The target is an SCP2 domain-containing protein from Thermocrinis, possibly a single domain of it, and the binder is a nanobody.

Target sequence: MLKATSEDIKIELRALAHKLEEGHREKLTKISPPILVAIELPHSFEKVLFLVGEGKIKEVHQEDISDSKIYLGYREFKRLLEKPQRILQYIASGRVRIKGDLRRVLSSLEVLSE

Starting nanobody: QVQLVESGGGLVQAGDSLRLSCAASGRTISNAIMGWFRQALGKEREFVAVIDTRFGSTYYTDSVKGRFTISRDNAKNTVYLQMNSLKPEDTAVYYCARMESTYNVKLDNAADYDYWGQGTQVTVSS

Computed backbone of the complex, before any changes:
Amino acid sequence: MLKATSEDIKIELRALAHKLEEGHREKLTKISPPILVAIELPHSFEKVLFLVGEGKIKEVHQEDISDSKIYLGYREFKRLLEKPQRILQYIASGRVRIKGDLRRVLSSLEVLSE
Amino acid sequence: QVQLVESGGGLVQAGDSLRLSCAASGRTISNAIMGWFRQALGKEREFVAVIDTRFGSTYYTDSVKGRFTISRDNAKNTVYLQMNSLKPEDTAVYYCARMESTYNVKLDNAADYDYWGQGTQVTVSS
Repeated sequence: MLKATSEDIKIELRALAHKLEEGHREKLTKISPPILVAIELPHSFEKVLFLVGEGKIKEVHQEDISDSKIYLGYREFKRLLEKPQRILQYIASGRVRIKGDLRRVLSSLEVLSE
Repeated sequence: QVQLVESGGGLVQAGDSLRLSCAASGRTISNAIMGWFRQALGKEREFVAVIDTRFGSTYYTDSVKGRFTISRDNAKNTVYLQMNSLKPEDTAVYYCARMESTYNVKLDNAADYDYWGQGTQVTVSS
């Protein structure tokens, strides 16, 4: 049961990443250097990692390929897609964790949340 | 080379409203992390509110939530703090601040803000 739920979320995230890449390709070229988005799966210790920028949203398996990273749970990720203005609340409460350049991460979120 | 100038402070009674302004010069605020801090007599400078001026996201310390609103007008290069339902414990010098380096920062930590105004006094009598 939990494993099937995790696989369903991974499929959704990969589909969403593809849709966002296609819909925002020109905006993605403006995100340089790329940022790492780490999405933590509910009921699991797994993460799905995306490198976002330079025209692409690519699933990766290493966290140390970018100096600017955002860590958030799947639920927080979905809520931010709906209401991206919640981001500073989530950062301050520790529900979203940022490593590296906060300005670059925030600019990238704005670009992708249209 | 950023200069920040606060204005709009004054003496008011409990329950009143004030709007503080922070006029920035030297650099645009259009893509900045801007904050308000305050320092009451004999106390350390404390965080009040922060805004990402590009995105418009905000965050507030608990004691001012629902009463204070931080906002910006990027065309006027100005950040505002609307203060409603003022209380005597809001009495302080209010400072506008700007982050320049945003690497591994905390939004509510004064040490992570690089530019500061000179402050404007707000005094709330009971």

The site is largely helical. On the target, Pro84, Ile87, Leu88, Ile91, Ala92, Leu102 and Leu106 offer nonpolar surface, mixed with polar Gln85, Arg103, Ser107 and Glu110, and a loop contributes Gly100 and Asp101. Residues are numbered sequentially along each chain, not by an antibody scheme. All structures and binding effects here are computed, not measured, and may be mistaken. Each round alters the working design, the best nanobody so far, and is compared with it.

## Round 1: position 52

The CDR2 substitution p.Asp52Phe is predicted to bind better and is carried forward. Both side chains rest against target Leu106, so replacing a charge with a nonpolar ring plausibly suits this spot. Binder Asn31 also gains a hydrogen bond to target Ser107, and binder Ile33 reaches target Leu102, although binder Phe55 leaves target Pro84.

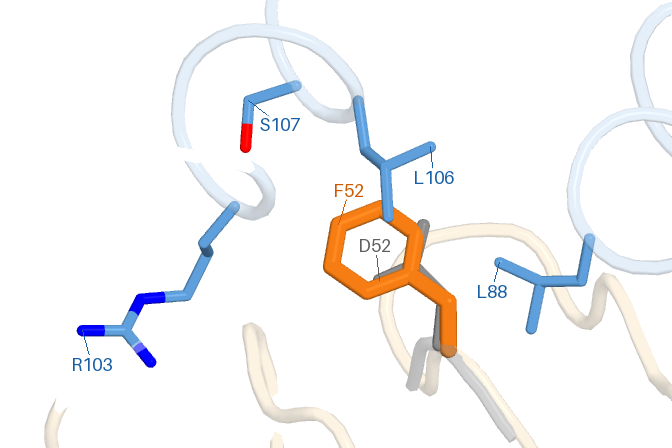
p.Asp52Phe beside target Leu88, Arg103, Leu106 and Ser107, with the old side chain gray, the new one orange and target residues blue. Throughout, dashed lines are the polar contacts of just the one model drawn; the description keeps to bonds found in a majority of the models.

## Round 2: positions 57, 100 and 105

Together, p.Ser57Leu, p.Glu100Gln and p.Val105Tyr score below the working design and are dropped. In CDR3, Gln100 preserves a backbone hydrogen bond to target Arg103, and Tyr105 adds contacts with target Ile91 and Ile98. In CDR2, however, leucine cannot reproduce Ser57's hydrogen bonds to the backbone of target Gln85 and Leu88. That loss may outweigh the added packing, but no substitution is isolated.

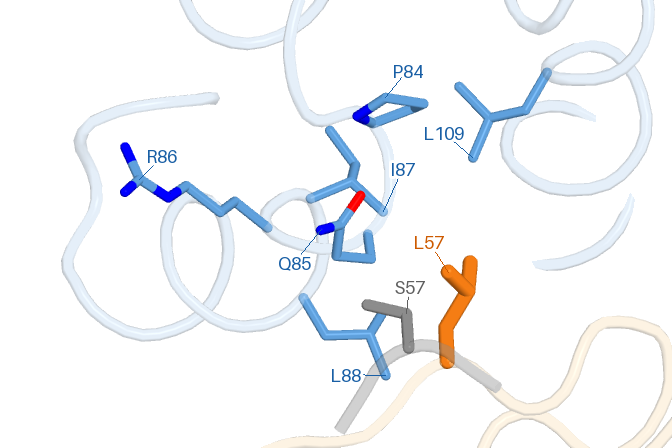
p.Ser57Leu near target Gln85, Ile87 and Leu88.

## Round 3: positions 50, 54 and 59

With p.Val50Tyr, p.Arg54Gln and p.Tyr59Arg in CDR2, predicted affinity decreases sharply, and the variant is discarded. Previously, Val50 grazed target Leu88, Arg54 formed a salt bridge with target Glu110, and Tyr59 covered target Leu88, Gln89 and Ala92. The variant cannot be placed reliably on the target, so the cause remains open.

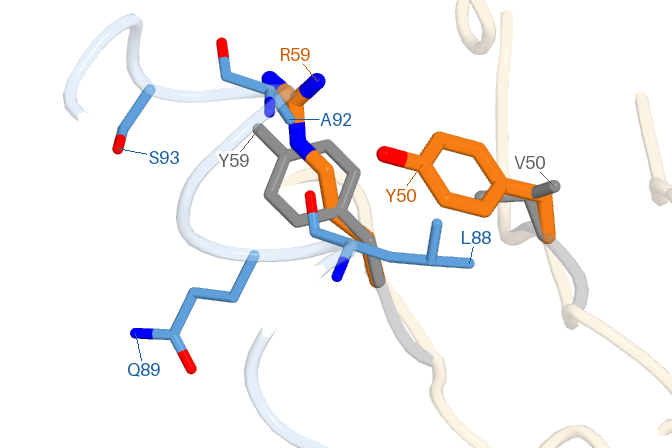
p.Tyr59Arg and p.Val50Tyr laid onto the earlier design's pose, near target Leu88, Gln89 and Ala92.

## Round 4: positions 51, 57 and 104

The combination of p.Ile51Val, p.Ser57Ile and p.Asn104Thr underperforms badly in silico and is set aside. Val51 loses a marginal contact with target Leu88. Ile57 still touches target Gln85 and Leu88 but forfeits serine's hydrogen bonds. Thr104 retains backbone pairing with target Gly100, without the additional bond from asparagine's side chain. Lost hydrogen bonding is a plausible cause, though its share at each position is unknown.

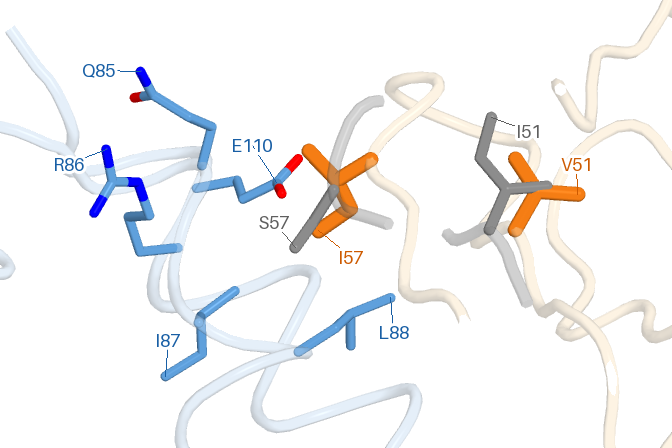
p.Ser57Ile and p.Ile51Val near target Gln85, Leu88 and Glu110.

## Round 5: position 103

In CDR3, p.Tyr103Phe is predicted to be tolerated, with no clear gain, so tyrosine stays. Either ring lies against target Gly100 and Asp101, suggesting that the hydroxyl contributes little.

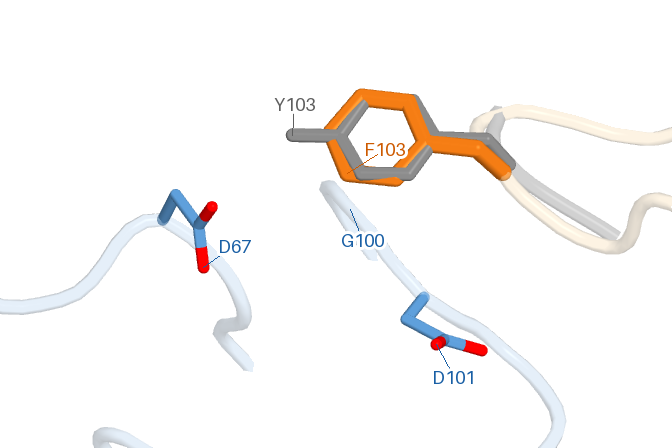
p.Tyr103Phe beside target Asp67, Gly100 and Asp101.

## Round 6: position 107

The CDR3 substitution p.Leu107Ser is predicted to be severely damaging and is rejected. Binder Leu107 nestles against target Leu88 and Ile91, whereas the serine variant yields no trustworthy binding arrangement. A short polar side chain probably cannot cover this hydrophobic patch.

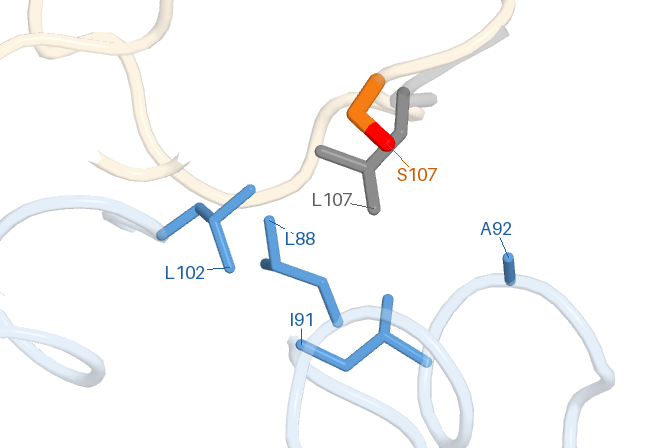
p.Leu107Ser laid onto the earlier design's pose, near target Leu88, Ile91, Ala92 and Leu102.

## Round 7: position 54

Predicted affinity increases with p.Arg54Asn, which joins the working design. Arginine's salt bridge with target Glu110 gives way to a hydrogen bond and close packing with the same residue, and binder Phe55 regains target Pro84. A long, flexible side chain may cost more to accommodate here than its charge repays.

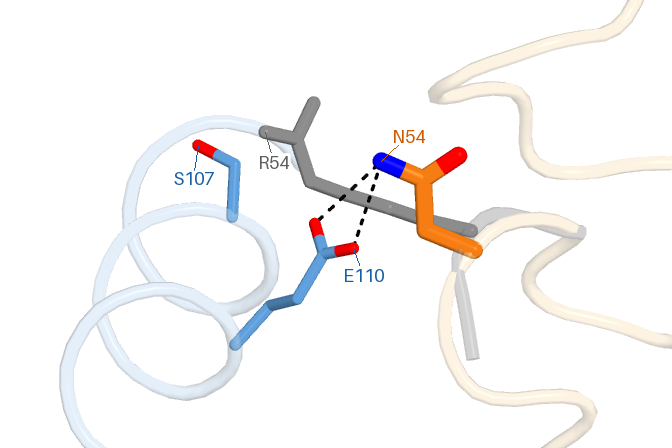
p.Arg54Asn beside target Ser107 and Glu110.

## Round 8: position 54

The variant p.Asn54Gly scores about level with the working design, so asparagine is retained. Glycine loses the hydrogen bond and scarcely reaches target Glu110. The previous gain may therefore owe more to removing arginine than to that bond.

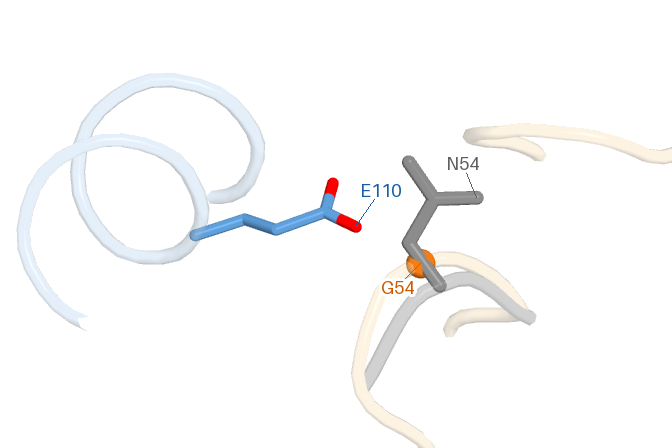
p.Asn54Gly beside target Glu110.

## Round 9: position 52

With p.Phe52Ile, the nanobody is predicted to bind far worse, and phenylalanine stays. The ring contacts target Leu106 and Ser107, but no dependable pose emerges with isoleucine. Hydrophobicity alone appears insufficient; isoleucine's branching next to the backbone may fit this loop poorly.

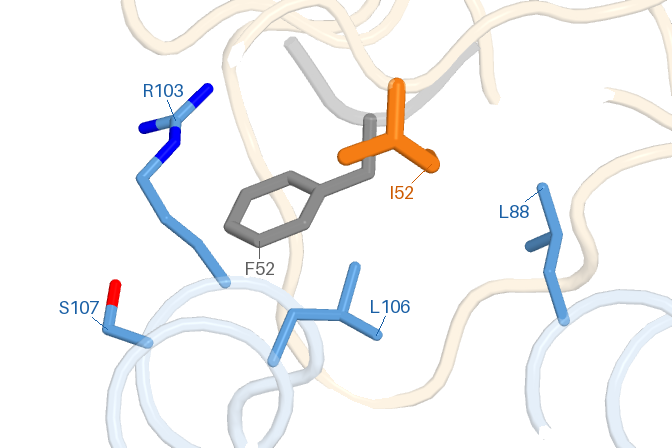
p.Phe52Ile near target Leu88, Arg103, Leu106 and Ser107.

## Round 10: position 59

On its own, p.Tyr59Arg scores far below the working design and is dropped. Arginine touches target Leu88 and Ala92 just as tyrosine does, while binder Leu107 shifts from target Ile91 to Leu102. These contacts hardly explain so large a loss, but a flexible, charged chain may cover nonpolar surface less well than a ring. This substitution may also have contributed in round 3.

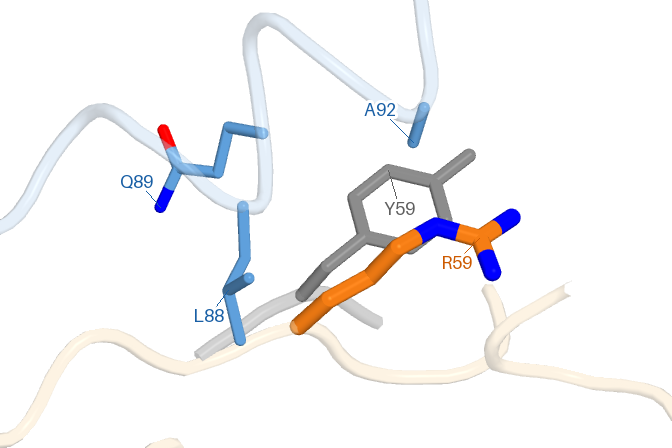
p.Tyr59Arg beside target Leu88, Gln89 and Ala92.

## Round 11: positions 52, 55 and 106

A variant carrying p.Phe52Ser, p.Phe55Leu and p.Lys106Arg outperforms the working design in silico and replaces it. Ser52 only brushes target Leu88 and Leu106. Leu55 keeps phenylalanine's contacts with target Pro84 and Glu110, gives up target Ile87 and Ser113, and takes over packing against target Leu106. Binder Val50 now meets target Leu88, while binder position 106, in CDR3, has no persistent contact before or after. Smaller side chains may let CDR2 settle differently, but the credit cannot be divided.

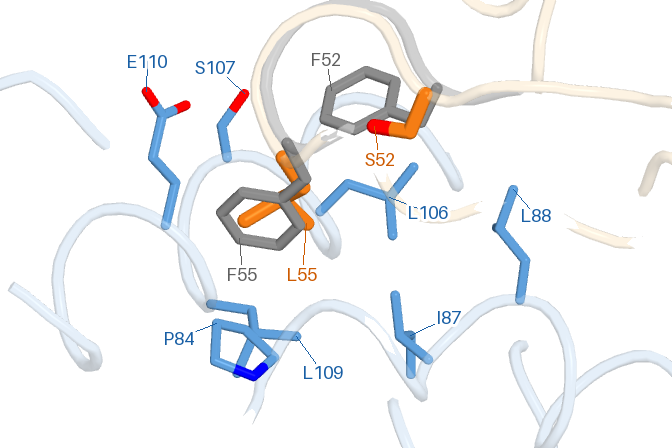
p.Phe55Leu and p.Phe52Ser near target Pro84, Leu88, Leu106 and Glu110.

## Round 12: position 57

For p.Ser57Thr, predicted affinity decreases steeply, and serine is kept. Threonine adds contact with target Ile87, yet despite its hydroxyl it loses the hydrogen bonds to the backbone of target Gln85 and Leu88. Binder Asn31 also loses its bond to target Ser107. Even an extra methyl group seems to disturb the fit.

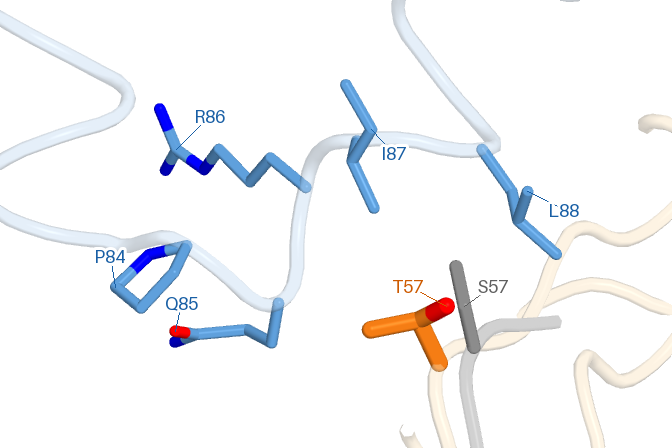
p.Ser57Thr beside target Gln85, Ile87 and Leu88.

## Round 13: position 33

In CDR1, p.Ile33Leu is predicted to be neutral and is not adopted. Both isomers contact target Leu102 and Leu106. Leucine also reaches target Leu88, but binder Val50 loses its contact there, so the changes may cancel.

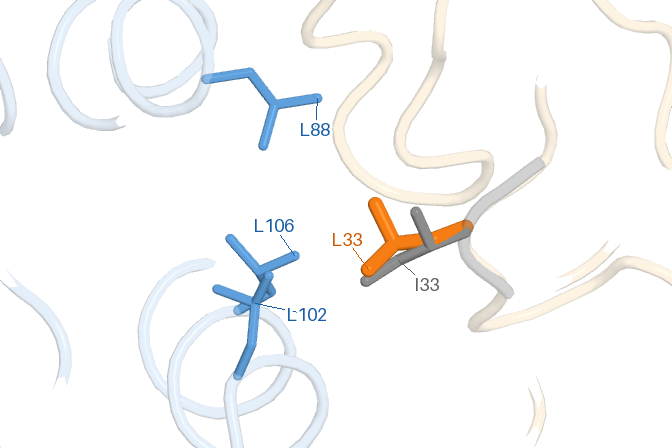
p.Ile33Leu among target Leu88, Leu102 and Leu106.

## Round 14: position 56

The CDR2 substitution p.Gly56Phe underperforms in silico and is discarded. Glycine skims target Gln85, while the new ring finds no lasting partner, although binder Leu55 gains target Leu109. The contacts explain little; the loop may favor backbone angles that glycine adopts more easily.

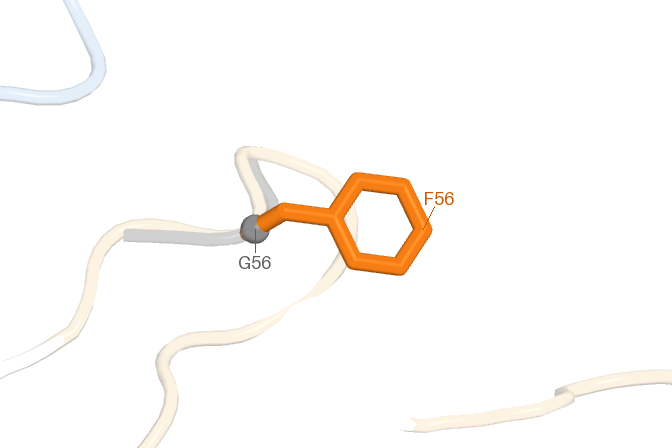
p.Gly56Phe, with no target residue close enough to be drawn.

## Round 15: positions 52, 54 and 103

Combined, p.Ser52Asp, p.Asn54Ser and p.Tyr103Glu are predicted to be strongly damaging, and none is kept. Asp52 returns a charge to the surface of target Leu106. Ser54 loses the hydrogen bond to target Glu110, though glycine did so without penalty. Glu103 replaces a ring with a negative charge close to the likewise negative target Asp101. The new carboxylates are the likelier causes, but neither is tested alone here.

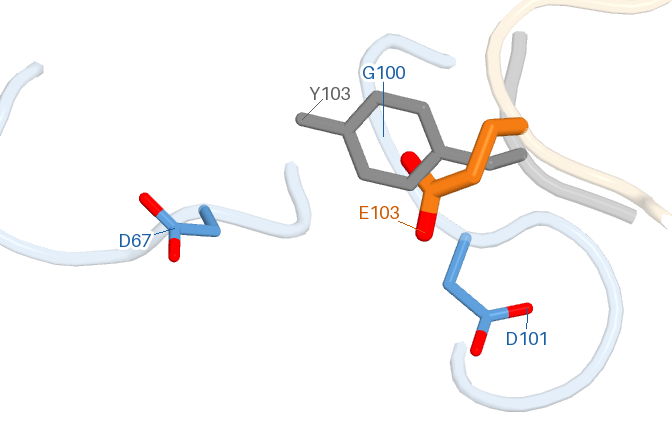
p.Tyr103Glu beside target Asp67, Gly100 and Asp101.

## Round 16: position 57

The variant p.Ser57His is predicted to bind much worse and is rejected. Like threonine, histidine touches target Gln85, Ile87 and Leu88 without serine's hydrogen bonds to the target backbone. Binder Asn31 also loses its bonds to target Arg103 and Ser107, suggesting that the larger side chain shifts the wider interface.

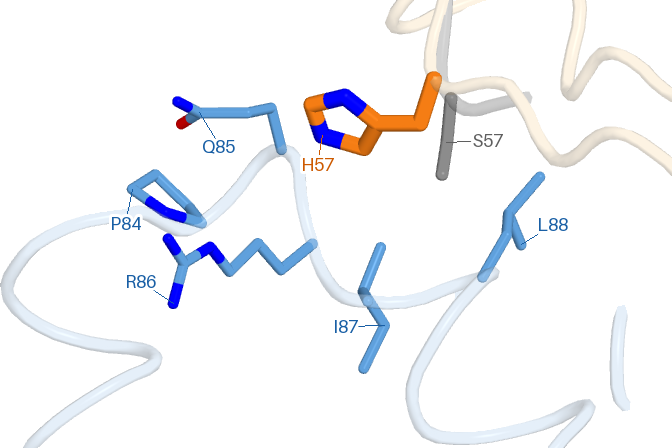
p.Ser57His beside target Gln85, Ile87 and Leu88.

## The resulting design

The best design overall comes from round 11 and differs from the start by p.Asp52Ser, p.Arg54Asn, p.Phe55Leu and p.Lys106Arg. It is predicted to bind far better than the starting nanobody, with a confidently modelled interface.

Final nanobody: QVQLVESGGGLVQAGDSLRLSCAASGRTISNAIMGWFRQALGKEREFVAVISTNLGSTYYTDSVKGRFTISRDNAKNTVYLQMNSLKPEDTAVYYCARMESTYNVRLDNAADYDYWGQGTQVTVSS

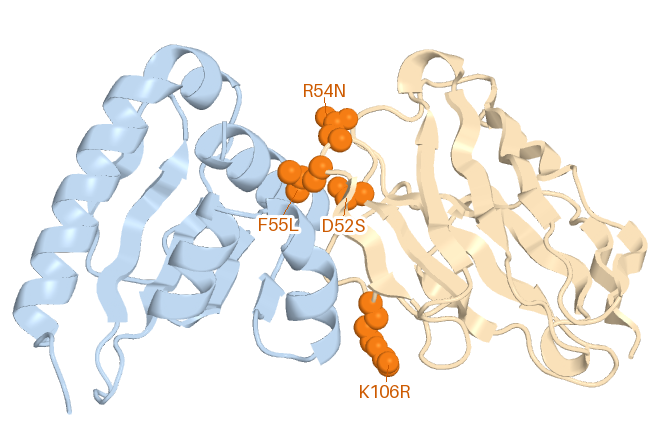
The final complex, with the target pale blue, the binder pale orange and side chains that differ from the start as orange spheres.

For this target, the predictions favor nonpolar cover for its helices, secured by hydrogen bonds to its backbone. On the binder, they favor Leu107 against target Leu88 and Ile91, Tyr59 over target Leu88 and Ala92, and isoleucine or leucine at 33 against target Leu102 and Leu106. Ser57 appears especially exacting, since every variant replacing it loses its hydrogen bonds and scores lower. In CDR3, Thr102 and Asn104 bond to the backbone of target Gly100, Leu102 and Arg103, while either tyrosine or phenylalanine serves at binder position 103.

In CDR2, the predictions favor asparagine or glycine over arginine at 54, and Ser52 with Leu55, a pairing tested only alongside binder Arg106. They argue against isoleucine at 52, anything larger than serine at 57, phenylalanine at 56, arginine at 59 and serine at 107. More tentatively, they discourage acidic side chains facing target Leu106 or Asp101.